Engineer: The target is a DUF6961 family protein from Blastomonas, and the binder is a nanobody, with each chain numbered sequentially.
Target sequence: MTDEQHLWACVLAVEKRYGAGAPLHVADRIGTLAHEGDANGVAMWQAIAVRLDRLRRGDAPSNDAIKETVFN
Starting nanobody sequence: EVKLVESGGGLVQPGGSLRLSCAASGSITIFWRVGWYRQTPGKQRDLVADISFSGRTNYGDSVKGRFTISRDNTKNTVYLQMNSLKPEDTAVYYCYGEDVVDTEYWGQGTQVTVSS

The predicted pose of the binder on its target:
Amino acid sequence: MTDEQHLWACVLAVEKRYGAGAPLHVADRIGTLAHEGDANGVAMWQAIAVRLDRLRRGDAPSNDAIKETVFN
Amino acid sequence: EVKLVESGGGLVQPGGSLRLSCAASGSITIFWRVGWYRQTPGKQRDLVADISFSGRTNYGDSVKGRFTISRDNTKNTVYLQMNSLKPEDTAVYYCYGEDVVDTEYWGQGTQVTVSS
């Protein structure tokens, strides 16, 4: 699995679980990791946040490509 | 259903080595952290090591320099190489995973015994 495929699988899981609350979940995770000084964790979740925003605006890769990543 | 399955435990002499494996069944590609905790008799579970999906590792103080965690991206398997084992490392080792939606997954545990 590529890093890009993995990040999109995470985005889809977060969106499915939290729906409209997904941005808050991501923001809360980033804040917690930043407080702990986990720079790599912050960077990872920021990458999730960017992709979540694209998904919610309709700018994401096709749902078929994303679903194949999640279900493989 | 996601399941975590440990293997590789056993009896070893002090100074010896073991390699633990944790294989995940099902769709576990969304784990952002996986690793091991261990529980010694009469004590709480302690972090041994974990690895994020980006490759960041974290180790308990008592195992730094002796244990190495790694991840096989193609097999959804996490490995713990345990070198220079001491009697104090005797414990049940549990595979642990946390996915991006805060669900926690635990294996059933594998016994590691370090004794002469």
């Amino acid at each position: 699995m590529t890093d890009e495929q993995h990040l999109w699988a995470c985005v889809l899981a977060v969106e499915k679980r939290y729906g409209a609350g997904a941005p808050l979940h991501v923001a809360d995770r980033i804040g917690t990791l930043a407080h702990e000084g986990d720079a790599n964790g912050v960077a990872m979740w920021q990458a999730i946040a960017v992709r979540l925003d694209r998904l919610r605006r309709g700018d994401a890769p096709s749902n078929d490509a994303i679903k194949e990543t999640v279900f493989n | 259903e996601v399941k975590l399955v440990e293997s590789g435990g056993g009896l070893v002499q002090p100074g010896g080595s073991l390699r633990l494996s944790c294989a995940a069944s099902g769709s576990i590609t969304i784990f952002w952290r996986v690793g091991w905790y261990r529980q010694t008799p009469g004590k709480q579970r302690d972090l041994v090591a974990d690895i994020s999906f980006s490759g960041r590792t974290n180790y308990g103080d008592s195992v730094k320099g002796r244990f190495t965690i790694s991840r096989d991206n193609t097999k959804n398997t996490v490995y713990l190489q345990m070198n220079s084992l001491k009697p104090e490392d005797t414990a049940v080792y549990y595979c642990y995973g946390e996915d991006v939606v805060d669900t926690e997954y635990w294996g059933q545990g594998t016994q590691v015994t370090v004794s002469s």
Every structure and binding effect discussed here is computed; none has been measured.
The first mutant carries S52K, in CDR2. What does lysine do there?

Analyst: Predicted binding is improved, so K52 is carried forward. In the model, the binder's S52 has no steady contact with the target, while K52 comes just within reach of the target's D38. The likely benefit is charge: a positive side chain suits a neighborhood with an acidic residue. The contact is slight, though, so it explains the gain only in part.

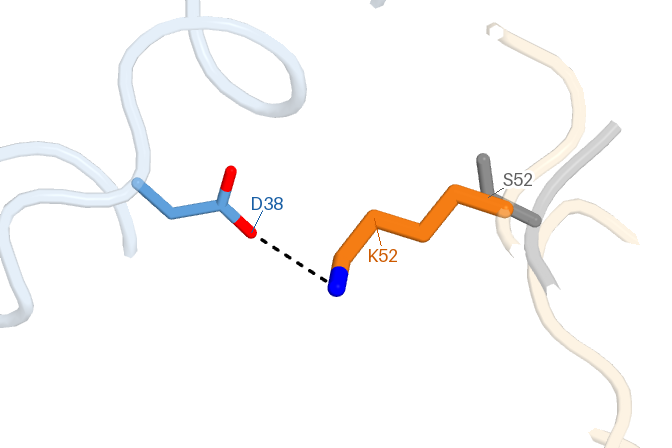
Close-up of S52K, with the old side chain in gray, the new one in orange and the target's D38 in blue. In every panel, a dashed line is a polar contact in that particular model; the text counts only contacts that most of the models share.

Engineer: With K52 in place, the next mutant has V101Y, in CDR3. What does V101 touch, and how does tyrosine compare?

Analyst: The tyrosine mutant scores far below the incumbent, and V101 stays. That valine sits against the target's V14, R17 and Y18. With Y101, the prediction no longer settles on a dependable placement for the binder, so there are no new contacts to read. Size is a reasonable suspect, since tyrosine is much bulkier than valine and this spot is already closely lined by target side chains.

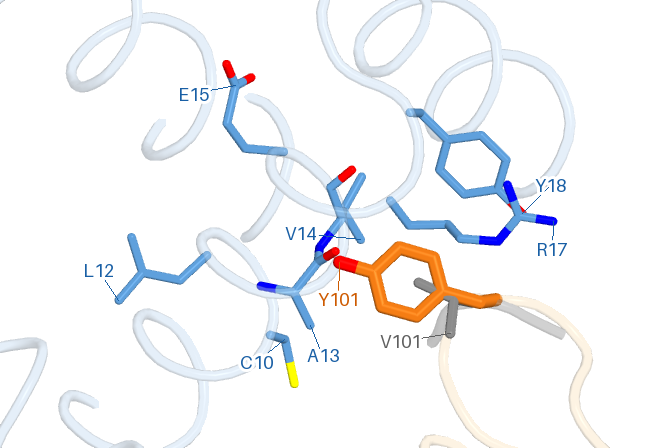
Close-up of V101Y, laid onto the earlier design's pose, with the target's V14, R17 and Y18 among the residues drawn.

Engineer: Now F53Y, in CDR2. It keeps the aromatic ring and adds a hydroxyl. Does that matter?

Analyst: Predicted binding is essentially unchanged, so F53 remains. The binder's F53 lies against the target's H6 and M44. Y53 keeps both contacts and adds a hydrogen bond to H6. Elsewhere, K52 forms a salt bridge with the target's E36, but T29 loses its backbone hydrogen bond to H6, and I30 and W32 each give up a contact. The gains and losses plausibly cancel out.

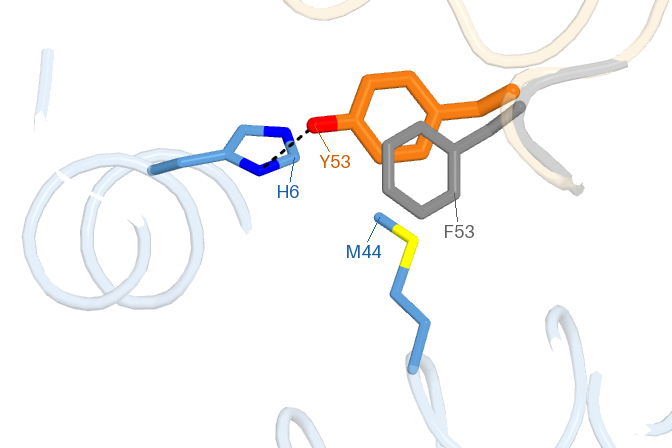
Close-up of F53Y, with the old binder laid onto the new pose and the target's H6 and M44 drawn.

Engineer: Next is D99Q, in CDR3, which trades a negative charge for a neutral amide. What is D99 doing?

Analyst: This swap is predicted to destabilize the complex severely, and D99 is kept. The aspartate makes only marginal contact with the target's R29, and with Q99 the modelled binding pose becomes unreliable. Losing a negative charge near an arginine may contribute, but so faint a contact doesn't account for so large a drop.

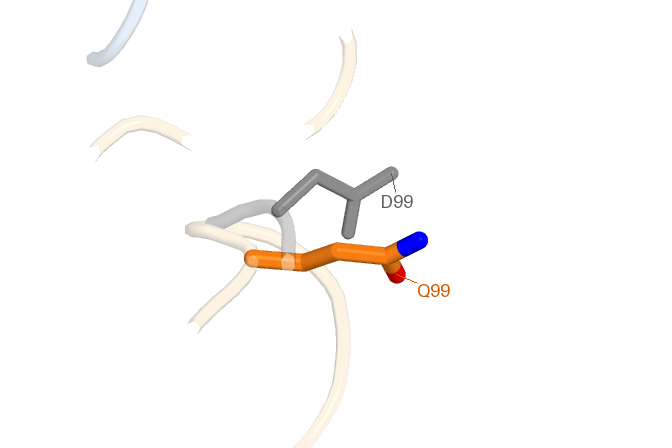
Close-up of D99Q, with no target residue close enough to be drawn.

Engineer: Back to position 101, this time with V101T. Threonine is close to valine in size but polar. How does it fare?

Analyst: It scores above the incumbent, and T101 joins K52 in the design. V101 touches the target's V14, R17 and Y18; T101 rests on A13 and R17 instead, while its backbone still hydrogen-bonds to Y18. A compact side chain with some polarity probably suits this mixed surface, where nonpolar residues sit beside an arginine and a tyrosine.

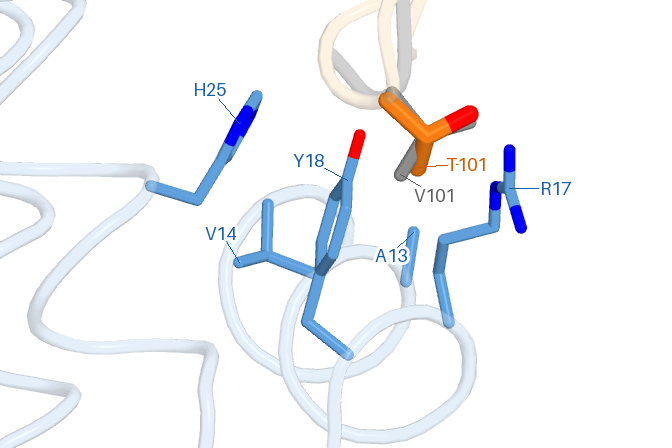
Close-up of V101T, with the target's A13, V14, R17, Y18 and H25 drawn.

Engineer: The next mutant has T29L, in CDR1, replacing a small polar residue with a larger nonpolar one. What changes?

Analyst: Predicted binding is reduced, so T29 stays. The contacts at the position itself look the same before and after: both residues touch the target's M1 and H6, and both make a backbone hydrogen bond to H6. Nearby, I30 loses its contact with C10, while T101 gains a hydrogen bond to R17. These mixed shifts don't clearly explain the drop.

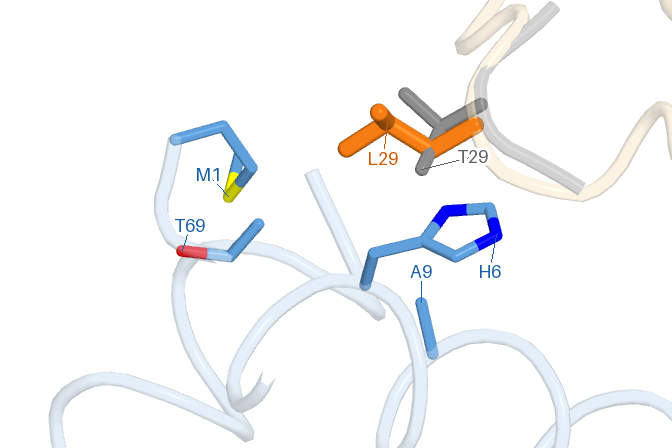
Close-up of T29L, with the target's M1, H6, A9 and T69 drawn.

Engineer: F53D puts a negative charge where the phenylalanine sits. Does the interface tolerate it?

Analyst: It does, on paper: the score is about level with the incumbent's, and F53 is retained. F53 covers the target's H6 and M44, whereas D53 hydrogen-bonds to H6 and still touches M44. K52 also gains a salt bridge with E36, while I30 loses its contact with A13. The new polar contacts may make up for the lost aromatic surface.

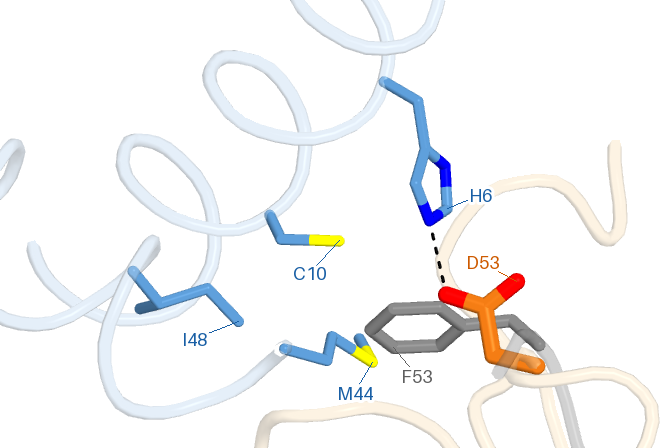
Close-up of F53D, with the target's H6, C10, M44 and I48 drawn.

Engineer: Now a double mutant in CDR1, I30V with W32Q. What do the two residues do before and after?

Analyst: Together they are predicted to stabilize the complex, and both are carried forward. I30 touches the target's A9, C10 and A13; the smaller V30 keeps A9 and C10. W32 lies against R29 and L33, while Q32 hydrogen-bonds to R29. Around them, K52 forms a salt bridge with E36, F53 reaches W45 and T101 reaches Y18, but D102 loses its salt bridge with R29. The added polar contacts may outweigh that loss. Because the swaps arrive together, neither can be credited alone.

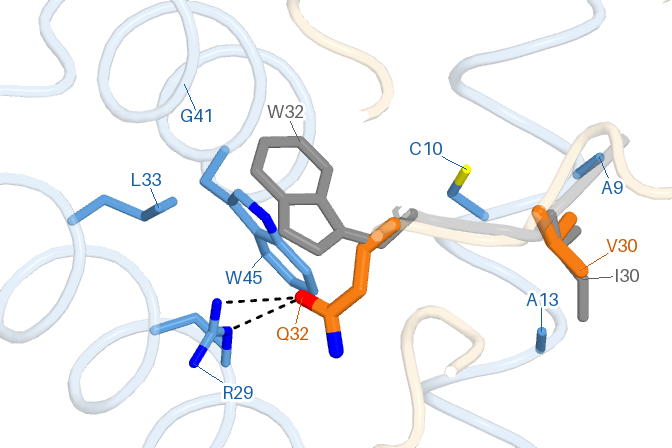
Close-up of I30V and W32Q, with the target's A9, C10, A13, R29, L33, G41 and W45 drawn.

Engineer: V100T makes the same kind of exchange as V101T, one residue earlier in CDR3. Does it behave the same way?

Analyst: No, it scores below the incumbent, so V100 stays. V100 sits among the target's C10, V14 and W45, and its backbone hydrogen-bonds to H25. T100 keeps the backbone bond but loses V14, and T29 drops its contacts with M1 and H6. This pocket is largely nonpolar, so a polar hydroxyl is probably a poorer fit here than at 101.

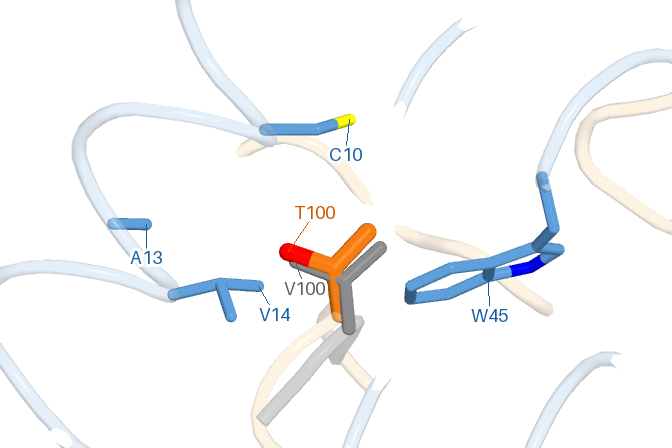
Close-up of V100T, with the target's C10, A13, V14 and W45 drawn.

Engineer: The next mutant pairs V100T with S54R, in CDR2. What does the arginine add to the picture?

Analyst: Predicted binding falls drastically, and neither swap is kept. S54 sits beside the target's N40, and in the double mutant no trustworthy pose remains to show where R54 or T100 goes. V100T alone costs less than this, so the extra loss comes with S54R. One plausible reason is size, as arginine is far larger than the serine it replaces.

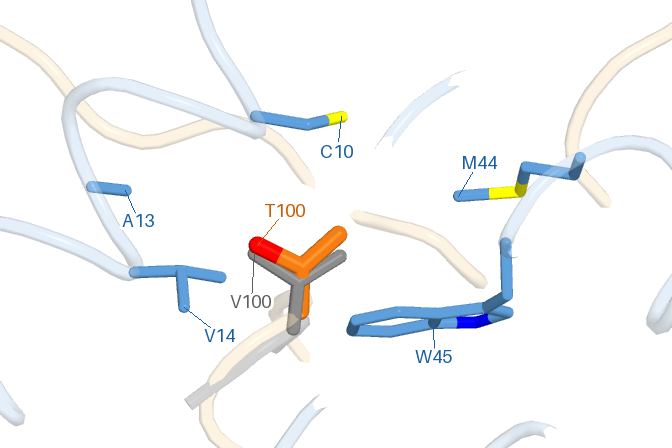
Close-up of V100T from this double mutant, with the target's C10, A13, V14, M44 and W45 drawn.

Engineer: Another pair: R56F in CDR2 and V100F in CDR3. Both bring in an aromatic ring. What happens at each site?

Analyst: The pair scores far above the incumbent, and both phenylalanines are carried forward. R56 hydrogen-bonds to the backbone of the target's G37 and touches D38; F56 simply lies against both. F100 keeps C10 and W45, gives up V14 and reaches H6, M44 and I48, with its backbone bond to H25 intact. K52 also gains L33, and T101 gains V14 and a backbone hydrogen bond to R17. The larger nonpolar surface at 100 is a likely contributor, but the two swaps are never separated.

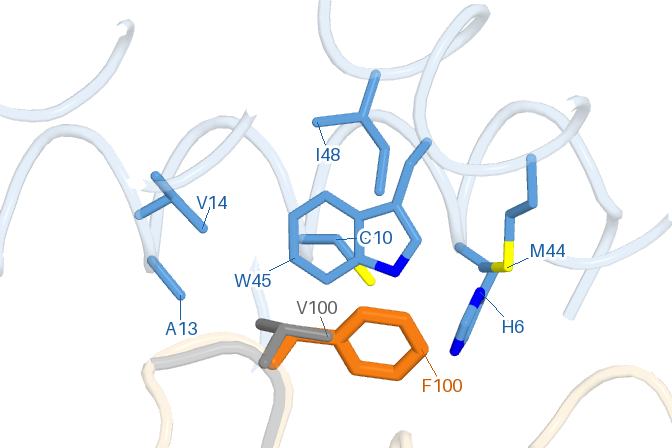
Close-up of V100F, with the target's H6, C10, A13, V14, M44, W45 and I48 drawn.

Engineer: E98I, in CDR3, removes a negative charge. How much does that residue matter?

Analyst: A great deal, by this prediction: the mutant scores far below the incumbent, and E98 stays. E98 only just meets the target's R29, while I98 has no steady contact at all. Q32 gains a contact with W45, but the binder's own R33 now sits close to R29, positive beside positive. Losing the glutamate's negative charge near that arginine is a plausible cause.

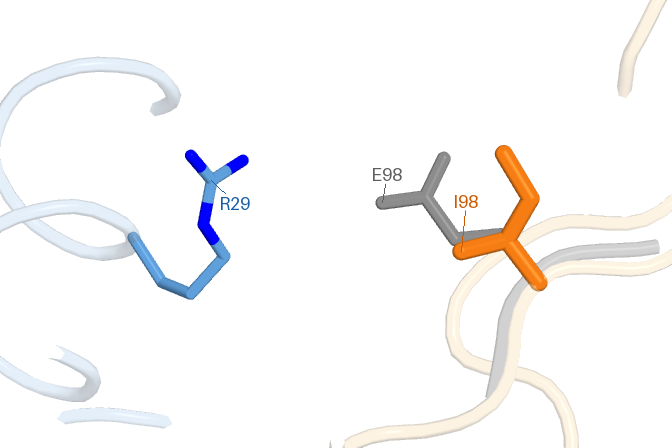
Close-up of E98I, with the target's R29 drawn.

Engineer: Next, a CDR2 double mutant, K52W with F53S. What is at stake there?

Analyst: Predicted binding is sharply reduced, so K52 and F53 both remain. K52 touches the target's L33 and forms a salt bridge with E36, and F53 covers H6 and M44. The mutant yields no dependable pose, so the fate of W52 and S53 can't be read. Tryptophan can't replace lysine's charge opposite E36, and serine offers much less surface than phenylalanine. How the blame divides is unknown.

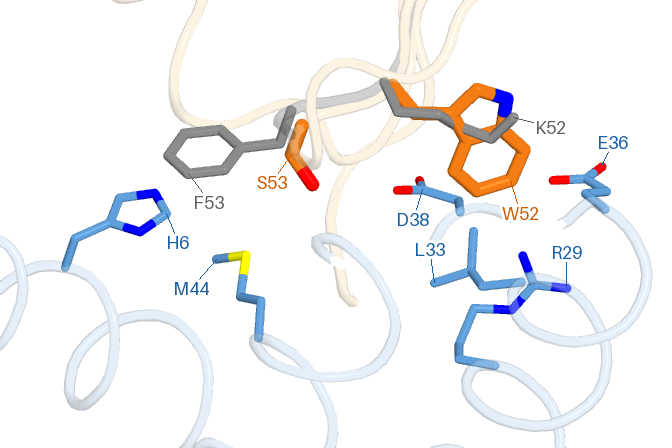
Close-up of K52W and F53S, laid onto the earlier design's pose, with the target's H6, R29, L33, E36, D38 and M44 drawn.

Engineer: N58I, also in CDR2, swaps a polar side chain for a nonpolar one. Does it find anything to hold?

Analyst: It finds a contact, yet predicted binding is unchanged, and N58 is kept. N58 grazes the target's E36, while I58 rests against it more fully, and F56 now touches E36 too. A nonpolar side chain probably gains little from lying against a charged one.

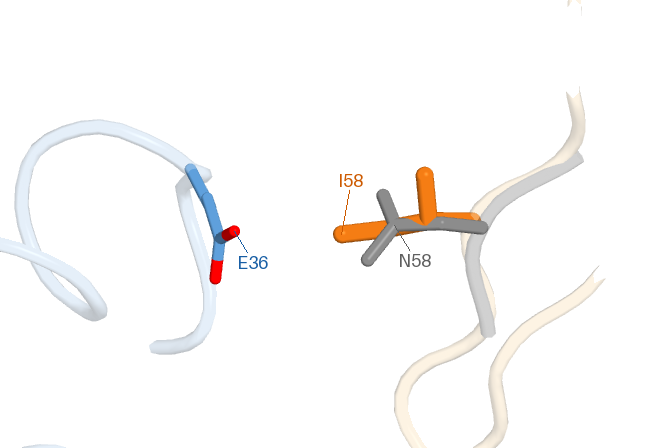
Close-up of N58I, with the target's E36 drawn.

Engineer: Q32Y returns an aromatic residue to position 32 in CDR1. What does the model show?

Analyst: The mutant scores far below the incumbent, so Q32 stays, even though the contacts look richer. Q32 has only light contact with the target's R29 and W45. Y32 hydrogen-bonds to R29 and lies against R29, L33 and W45, and E98 gains a salt bridge with R29. Nothing in those contacts explains the loss.

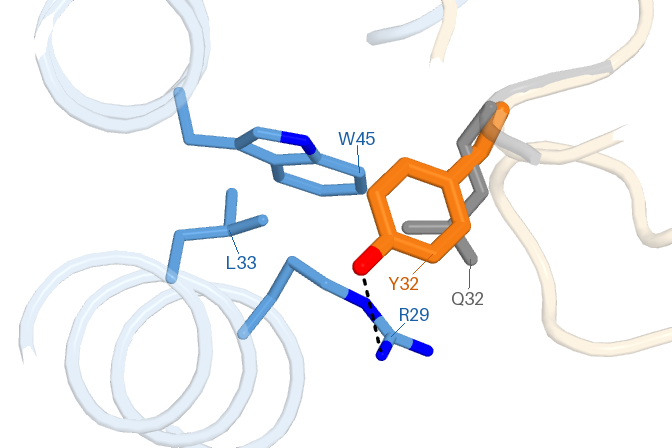
Close-up of Q32Y, with the target's R29, L33 and W45 drawn.

Engineer: Then S54N with T101V, one swap in CDR2 and one in CDR3. What do they replace?

Analyst: The pair is predicted to destabilize the complex badly, and both S54 and T101 are kept. S54 hydrogen-bonds to the target's D38 and touches N40. T101 rests on A13, V14 and R17, with backbone hydrogen bonds to R17 and Y18. The mutant has no reliable pose. Valine loses threonine's polarity and asparagine is bulkier than serine, but the shares of the damage can't be separated.

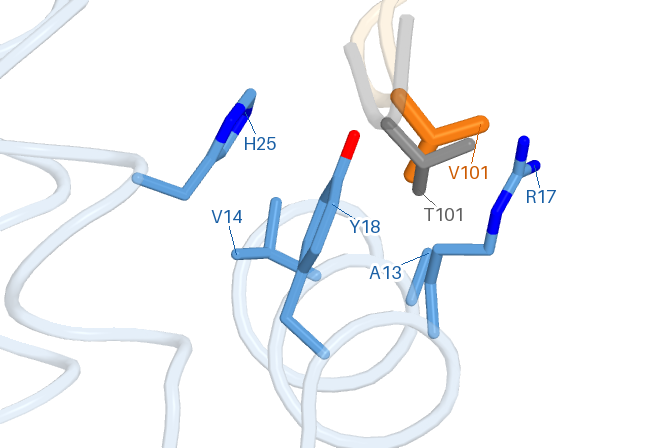
Close-up of T101V, with the target's A13, V14, R17, Y18 and H25 drawn.

Engineer: So which design stands at the end?

Analyst: The best is the R56F and V100F mutant, which also carries I30V, W32Q, S52K and V101T. It is predicted to bind far better than the starting design, and its modelled interface is confident.
Final nanobody sequence: EVKLVESGGGLVQPGGSLRLSCAASGSITVFQRVGWYRQTPGKQRDLVADIKFSGFTNYGDSVKGRFTISRDNTKNTVYLQMNSLKPEDTAVYYCYGEDFTDTEYWGQGTQVTVSS

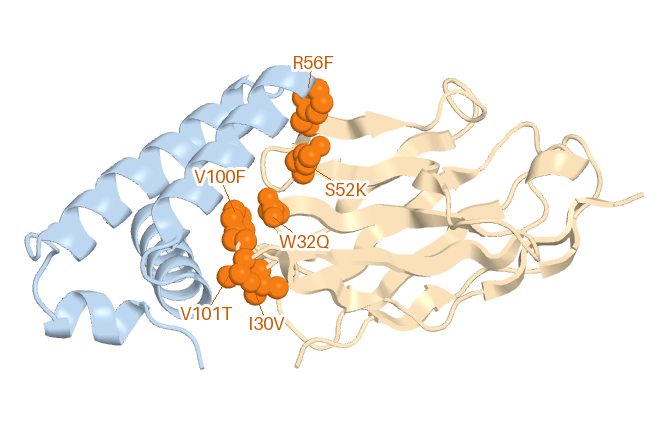
The whole final complex, with the target in pale blue, the binder in pale orange and the side chains that differ from the start as orange spheres.

Engineer: What does this target want from a binder?

Analyst: The predictions favor a nonpolar side chain at 100, facing the target's H6, C10, M44, W45 and I48. Threonine does worse there than valine, and phenylalanine appears in the best design, though it arrives together with F56, which lies against G37 and D38.

At 101, they favor something compact and slightly polar. Threonine beats valine, and tyrosine fares very badly.

Charge matters around the target's R29. Keeping the acidic E98 and D99 is favored, though their direct contacts are faint, and D102 forms a salt bridge with R29 in the final model. K52 helps on the other side, near the acidic E36 and D38.

At 54, small serine is the safer choice: both larger replacements coincide with heavy losses, though each comes with a second swap. T29 is better left alone than made leucine. Position 53 is more forgiving, since tyrosine and aspartate both match phenylalanine, while serine is tried only alongside the loss of K52. Isoleucine at 58 brings no gain.

Position 32 carries a caution. Glutamine is favored there, yet tyrosine makes more contacts and scores far worse, so a fuller set of contacts isn't proof of a better predicted binder.